Researcher: The target is a DUF6597 domain-containing transcriptional factor from Bacteroidota.

Target sequence: MNHQIFEPHTDLSTLVECYWTLESPKEKTPQKNTIVPDGRMKMIFHYGDLYKRYTDNGDSIVLPKSFVIGQLTRPLDVEPTGETGTFFVCFHPYGFLPFATTPIKEMENTAVPLDKLFGKAGEIISQGC

Starting minibinder: MKKRKKELLDRLERAAEAMYDRYIELKDDGGDDDDIERARAAYLLLRIIVDAFRQIVEKEEKQ

Modeller: All structures and binding outcomes here are computational predictions, and none has been measured.

Researcher: The first variant combines R4F, L12R, A52V and Q55N. On binder helix 1, Arg4 lies against the target's Tyr47 and Gly48, and Leu12 against its Phe45 and Ile125. On helix 2, Ala52 meets target Tyr19 and Gln55 grazes His9. Does it hold on as well as before?

Modeller: No, it is predicted to hold on far less well, in a different pose. Phe4 has no stable partner, Arg12 hydrogen-bonds to the target's Ile124 backbone, and Val52 and Asn55 meet target Phe87. Putting a charge on a hydrophobic patch may be the trouble, though no swap is isolated.

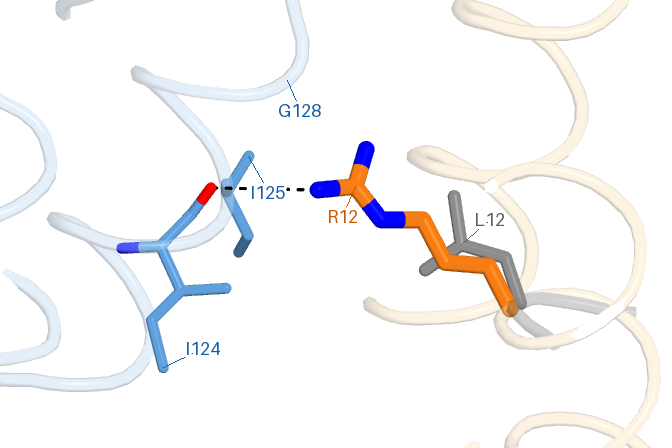
L12R near target Ile124, Ile125 and Gly128, with the old binder overlaid on the new pose, the old side chain gray, the new orange and target residues blue. Here and below, any dashes link polar atoms that lie close in one sampled model; a bond that most other predictions lack is treated as absent in the text.

Researcher: Take L8F, A18R, F53Y and I56L. Binder Leu8 touches target Phe45 and Tyr47, Ala18 skims the helix around Ala121, Phe53 touches Tyr47 and Phe87, and Ile56 touches Phe6, Thr21 and Phe87. Is this an upgrade?

Modeller: No, a large predicted downgrade. The pose shifts, Phe8 reaches target Gly128 and Cys129, and Arg18 finds no lasting contact. Tyr53 loses target Tyr47, and Leu56 loses Phe87. Together the swaps may unseat the helices from that aromatic surface.

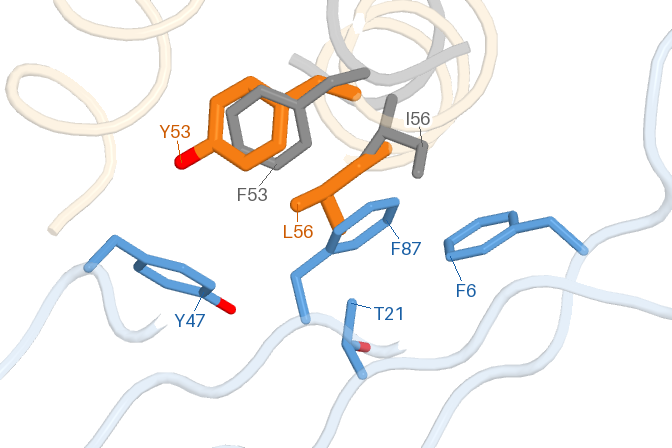
I56L and F53Y with target Phe6, Thr21, Tyr47 and Phe87.

Researcher: Next come K5E, R14Y, F53L and Q55L. Binder Lys5 forms a salt bridge with target Glu23, Arg14 rests on Ile124, Phe53 meets Tyr47 and Phe87, and Gln55 grazes His9. Is this variant expected to bind less well than the running best?

Modeller: Yes, much weaker binding is predicted. In a shifted pose, Leu55 reaches target Phe6 and Tyr19, but the other three new residues disengage. Repulsion between binder Glu5 and target Glu23 may contribute.

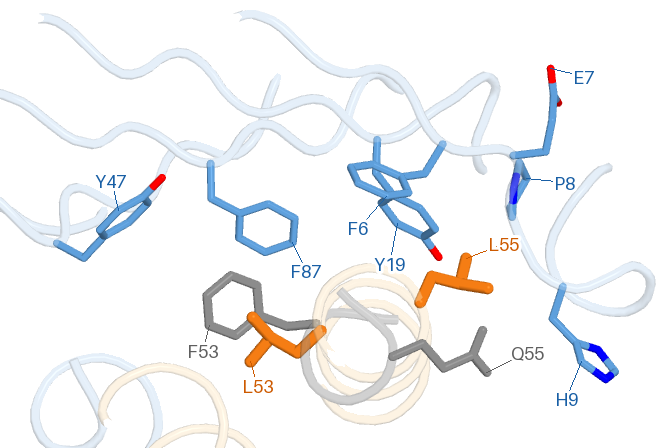
Q55L and F53L with target Phe6, His9, Tyr19, Tyr47 and Phe87.

Researcher: How do R4H, L12K, R14K and K59R alter recognition? Binder Arg4 touches target Tyr47 and Gly48, Leu12 touches Phe45 and Ile125, and Arg14 touches Ile124. Lys59, late in helix 2, brushes target Phe6.

Modeller: Predicted recognition worsens sharply, and the pose shifts. His4, Lys12 and Arg59 all hydrogen-bond to the target's backbone, while Lys14 loses contact. Those bonds probably cannot repay the loss of leucine's hydrophobic packing at position 12.

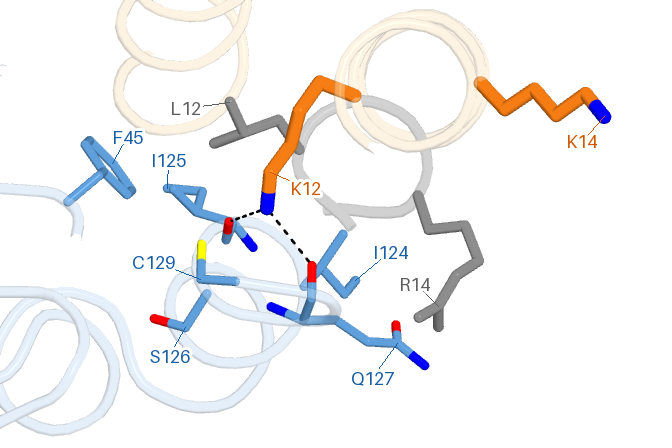
L12K and R14K with target Phe45, Ile124, Ile125 and Gln127.

Researcher: I56G alone removes the side chain lying on target Phe6, Thr21 and Phe87. Could that cost the binder some grip?

Modeller: No, the modelled grip stays about as before, and the starting design remains the running best. Gly56 makes no steady contact, while binder Arg38 gains target Phe99 and Ala100, and binder Ile49 gains Phe87. Either these compensate, or Ile56 contributes little.

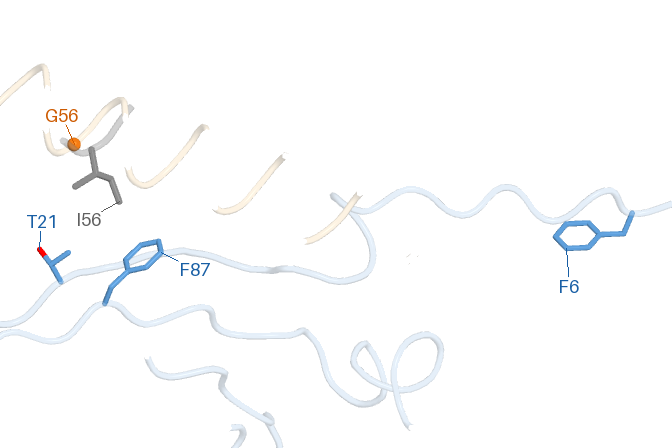
I56G with target Phe6, Thr21 and Phe87.

Researcher: State how K5I, A42E, L45F and I56F alter the interaction. Binder Lys5 pairs with target Glu23. Along helix 2, Ala42 meets target Phe118, Leu45 meets Phe91 and Phe99, and Ile56 meets Phe6, Thr21 and Phe87.

Modeller: The computed interaction is greatly diminished. Ile5 loses the salt bridge, Glu42 moves to target Gly119 and Lys120, and Phe56 keeps the old partners. Binder Phe45 loses target Phe91 and reaches Phe118 and Ala121. Extra bulk at 42 and 45 may cause the accompanying shift in pose.

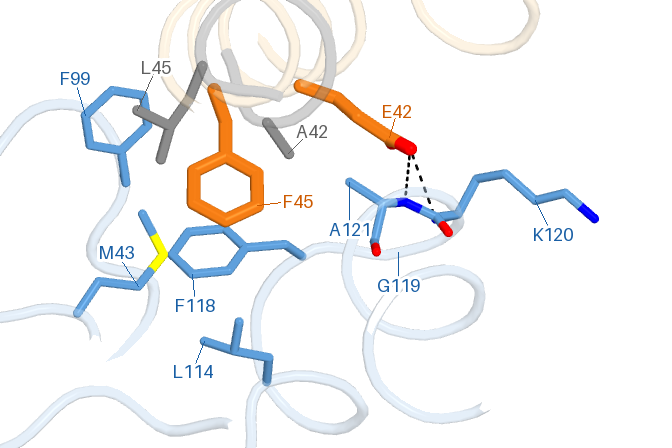
L45F and A42E with target Met43, Phe99, Phe118, Lys120 and Ala121.

Researcher: Binder Met19, in helix 1, sits against target Phe118 and Ala121. Does the M19L variant hold on as well?

Modeller: Yes, about as well in the prediction, though the swap is not kept. Leu19 retains only target Ala121, while binder Leu46 picks up target Ile125 and Ile49 picks up Phe87. Another hydrophobic side chain seems adequate here.

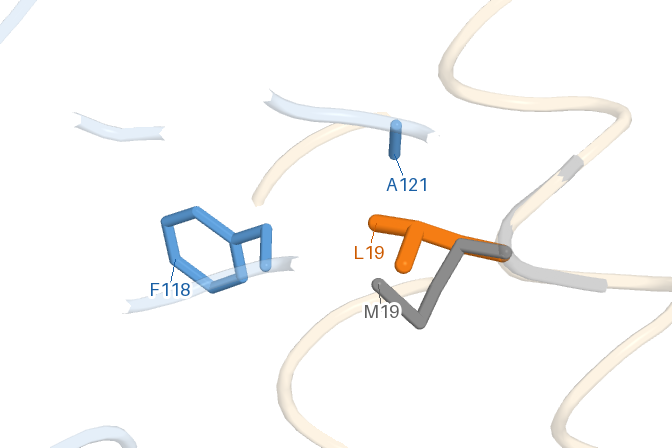
M19L with target Phe118 and Ala121.

Researcher: Is K59I an upgrade? The binder's lysine only brushes target Phe6.

Modeller: Yes, a predicted upgrade, and it becomes the running best. Ile59 has no stable contact with the target, so the contacts do not explain the gain.

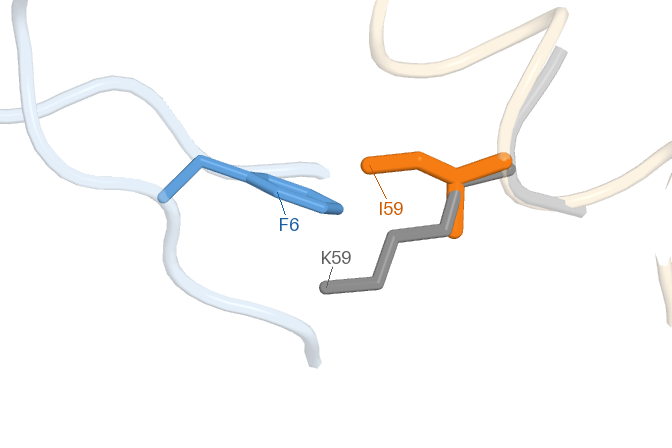
K59I with target Phe6.

Researcher: On that background come K5G, A41I, I48L and I56K. Binder Lys5 pairs with target Glu23, Ala41 skims Pro98 and Phe99, Ile48 touches the target's Leu12, and Ile56 touches Phe6, Thr21 and Phe87. Would weaker binding be expected?

Modeller: No, comparable binding is expected, so these swaps are left behind. Gly5 gives up the salt bridge to target Glu23, but Lys56 forms one. Ile41 reaches target Thr10, Leu12 and Phe99, and Leu48 keeps the old contact. Gains and losses plausibly cancel.

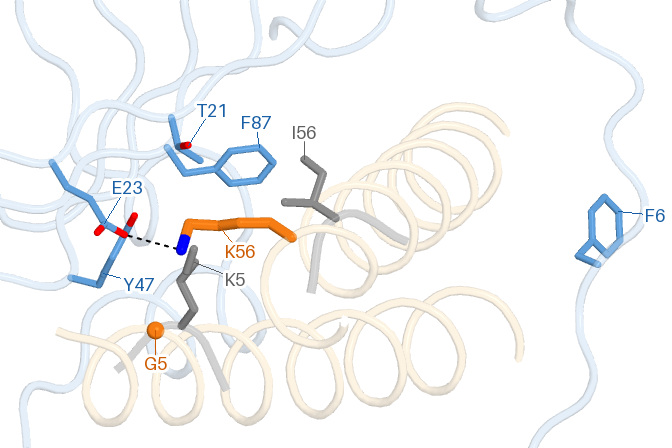
I56K and K5G with target Phe6, Thr21, Glu23 and Tyr47.

Researcher: How do L8F, A15G, A42S and A52T alter recognition? Binder Leu8 lies on target Phe45 and Tyr47, Ala15 on Ala121, Ile124 and Ile125, Ala42 on Phe118, and Ala52 on Tyr19.

Modeller: Predicted recognition improves, and all four join the running best. Phe8 and Thr52 keep the old partners and each add target Phe87. Ser42 stays on target Phe118, while Gly15 hardly reaches the target. Fuller coverage of the aromatic patch may help, but L8F also appeared in a much poorer variant, so its companions seem to matter.

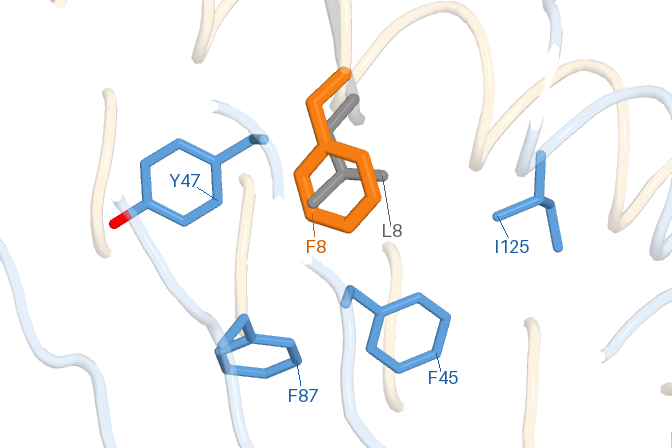
L8F with target Phe45, Tyr47, Phe87 and Ile125.

Researcher: Could R11Q, R14I, A18S and L45A cost some grip? Binder Arg11 hydrogen-bonds to the target's Ile125 backbone and lies along Gln127 and Gly128, though near the like-charged Lys65. Arg14 meets target Ile124, Ala18 meets Ala121, and Leu45 meets Leu12, Phe91 and Phe99.

Modeller: Yes, the predicted grip loosens greatly. Ile14 and Ser18 keep their partners, but Gln11 has only a hydrogen bond to the target's Gln127 backbone, and Ala45 reaches only Phe99. Lost packing at 11 and 45 is a likely cause.

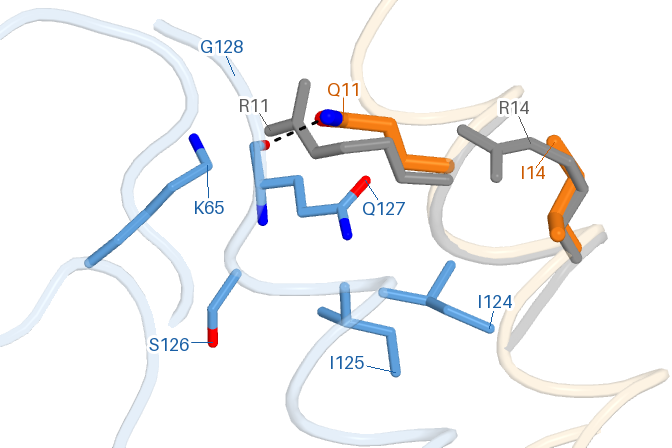
R11Q and R14I with target Lys65, Ile124, Ile125 and Gln127.

Researcher: Binder Ile56 now rests on target Phe6 and Phe87. State how I56V alters the interaction.

Modeller: It leaves the computed interaction essentially unaltered and is not adopted. Val56 touches target Phe6 and Thr21. As with glycine, the position appears to tolerate a smaller residue.

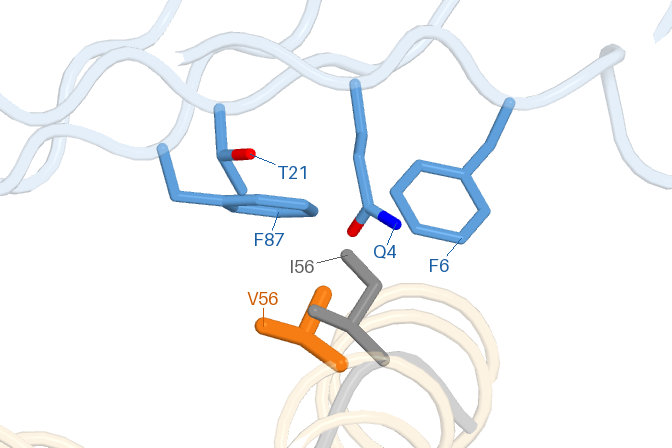
I56V with target Gln4, Phe6, Thr21 and Phe87.

Researcher: Consider K5F, F8M, R11M and R14P. Binder Lys5 pairs with target Glu23, Phe8 covers Phe45, Tyr47 and Phe87, Arg11 bonds to the Ile125 backbone, and Arg14 touches Ile124. Does this variant hold on as well?

Modeller: No, it is expected to hold on far less well. Met8 and Pro14 keep the old partners, but Phe5 loses the salt bridge and Met11 touches only target Ile124. Those lost polar contacts may matter, and proline, lacking a backbone hydrogen-bond donor, probably destabilises helix 1.

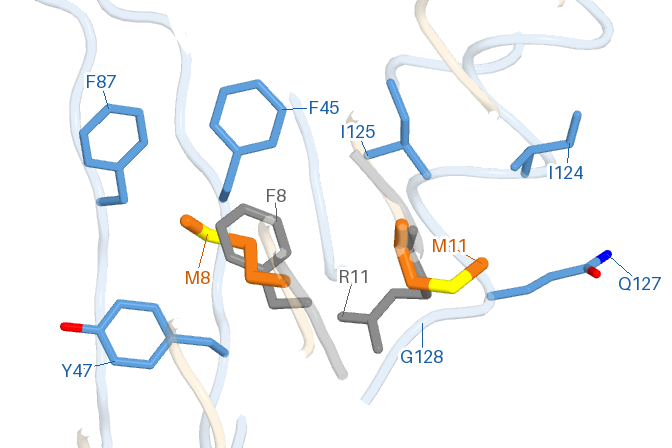
R11M and F8M with target Phe45, Tyr47, Phe87, Ile124 and Ile125.

Researcher: Are R4F, F8T, L46F and F53Y an upgrade? Binder Arg4 now forms a salt bridge with target Asp49 and bonds to the Tyr47 backbone. Phe8 and Phe53 share target Tyr47 and Phe87, and Leu46 touches Phe118 and Ile125.

Modeller: No, a predicted downgrade. Phe46 adds target Met43, Phe45 and Leu114, and Tyr53 keeps the old contacts, but Phe4 and Thr8 touch only Tyr47. Losing the salt bridge and the ring at 8 may outweigh the added packing.

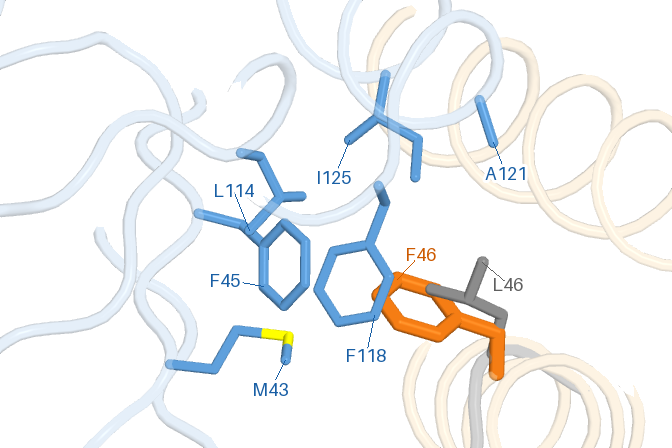
L46F with target Met43, Phe45, Leu114, Phe118 and Ile125.

Researcher: Would weaker binding be expected from M1Q, R14Y, G15M and L44H? The binder's terminal Met1 nestles among target Tyr47, Gly48 and Glu83 to Gly85, and Arg14 touches Ile124. Gly15 skims the target helix around Ala121, and Leu44 skims target Leu12.

Modeller: Yes, weaker binding is predicted. Gln1 touches target Glu83 and bonds to the Thr84 backbone, Met15 reaches Phe45, Ala121 and Ile125, and contacts at 14 and 44 change little. Reduced packing at position 1 may contribute, as may binder Arg11 losing its bond to target Ile125.

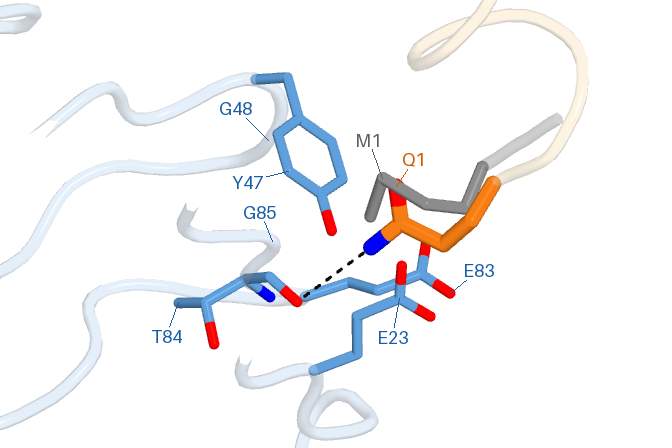
M1Q with target Tyr47, Gly48, Glu83, Thr84 and Gly85.

Researcher: How do E7R, I48D, I49V and F53Q alter recognition? Binder Glu7 has no stable partner. Ile48 touches target His9 and Leu12, Ile49 touches Phe45 and Val89, and Phe53 touches Tyr47 and Phe87.

Modeller: Modelled recognition improves, making this the running best. Asp48 keeps the old contacts and hydrogen-bonds to target Tyr19 and the His9 backbone. Val49 sits on target Tyr19, Phe45 and Phe87, Gln53 just grazes Phe87, and Arg7 stays free. The new hydrogen bonds are a plausible reason, though no variant isolates them.

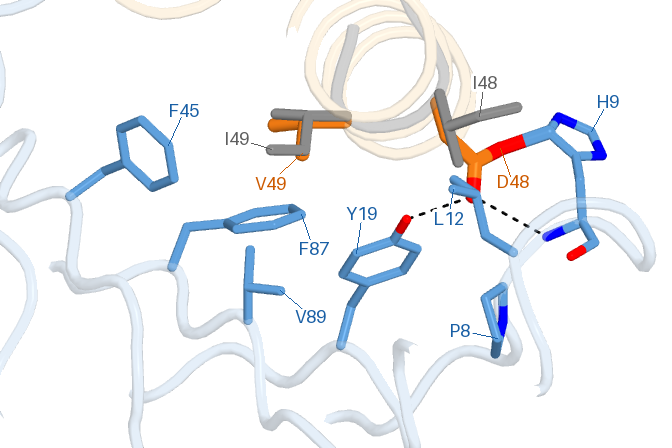
I48D and I49V with target His9, Leu12, Tyr19, Phe45 and Phe87.

Researcher: Could R11S, D48V, V49F and T52I cost some grip? Binder Arg11 bonds to the backbone of target Ile125 and Gln127, and Asp48 to His9 and Tyr19. Val49 and Thr52 both lie on target Tyr19 and Phe87.

Modeller: Yes, the predicted grip loosens greatly, and the binder adopts another pose. Ser11 disengages, Val48 packs without hydrogen bonds, and Phe49 moves to target Met43, Ile125 and Cys129, while Ile52 stays on Tyr19 and Phe87. Losing polar anchors while adding bulk may displace the helices.

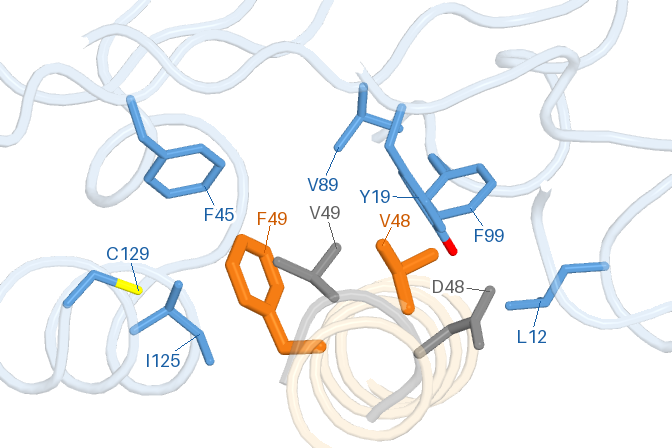
D48V and V49F with target Leu12, Tyr19, Val89, Phe99, Ile125 and Cys129.

Researcher: Which design is best overall?

Modeller: The one carrying E7R, L8F, A15G, A42S, I48D, I49V, A52T, F53Q and K59I, which is predicted to bind far better than the start.

Its sequence: MKKRKKRFLDRLERGAEAMYDRYIELKDDGGDDDDIERARASYLLLRDVVDTQRQIVEIEEKQ

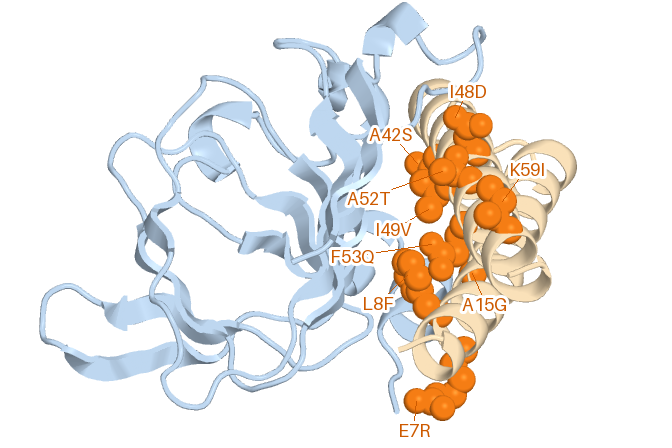
The whole final complex, with the target pale blue, the binder pale orange and side chains that differ from the start as orange spheres.

Researcher: What does this target want from a binder?

Modeller: The predictions favor a hydrophobic centre with polar anchors around it, though most swaps come in groups, so individual roles are inferred. On helix 1, they favor phenylalanine at 8 against target Phe45, Tyr47 and Phe87, and leucine at 12 against Phe45 and Ile125. On helix 2, they favor leucine at 45 against target Phe91 and Phe99, with compact valine and threonine at 49 and 52 over Tyr19 and Phe87.

Around that centre, they favor binder Met1 beside target Tyr47, Arg4 pairing with target Asp49, Arg11 bonding to the target's Ile125 and Gln127 backbone, and Asp48 bonding to target His9 and Tyr19. Binder position 56 tolerates smaller residues, 19 accepts leucine, and 53 need not be aromatic. Isoleucine at 59 helps for no evident reason.

The variants predicted to bind worse suggest avoiding a positive charge at 12, a much larger or smaller residue at 45, proline within helix 1, and removal of the arginines at 4, 11 and 14.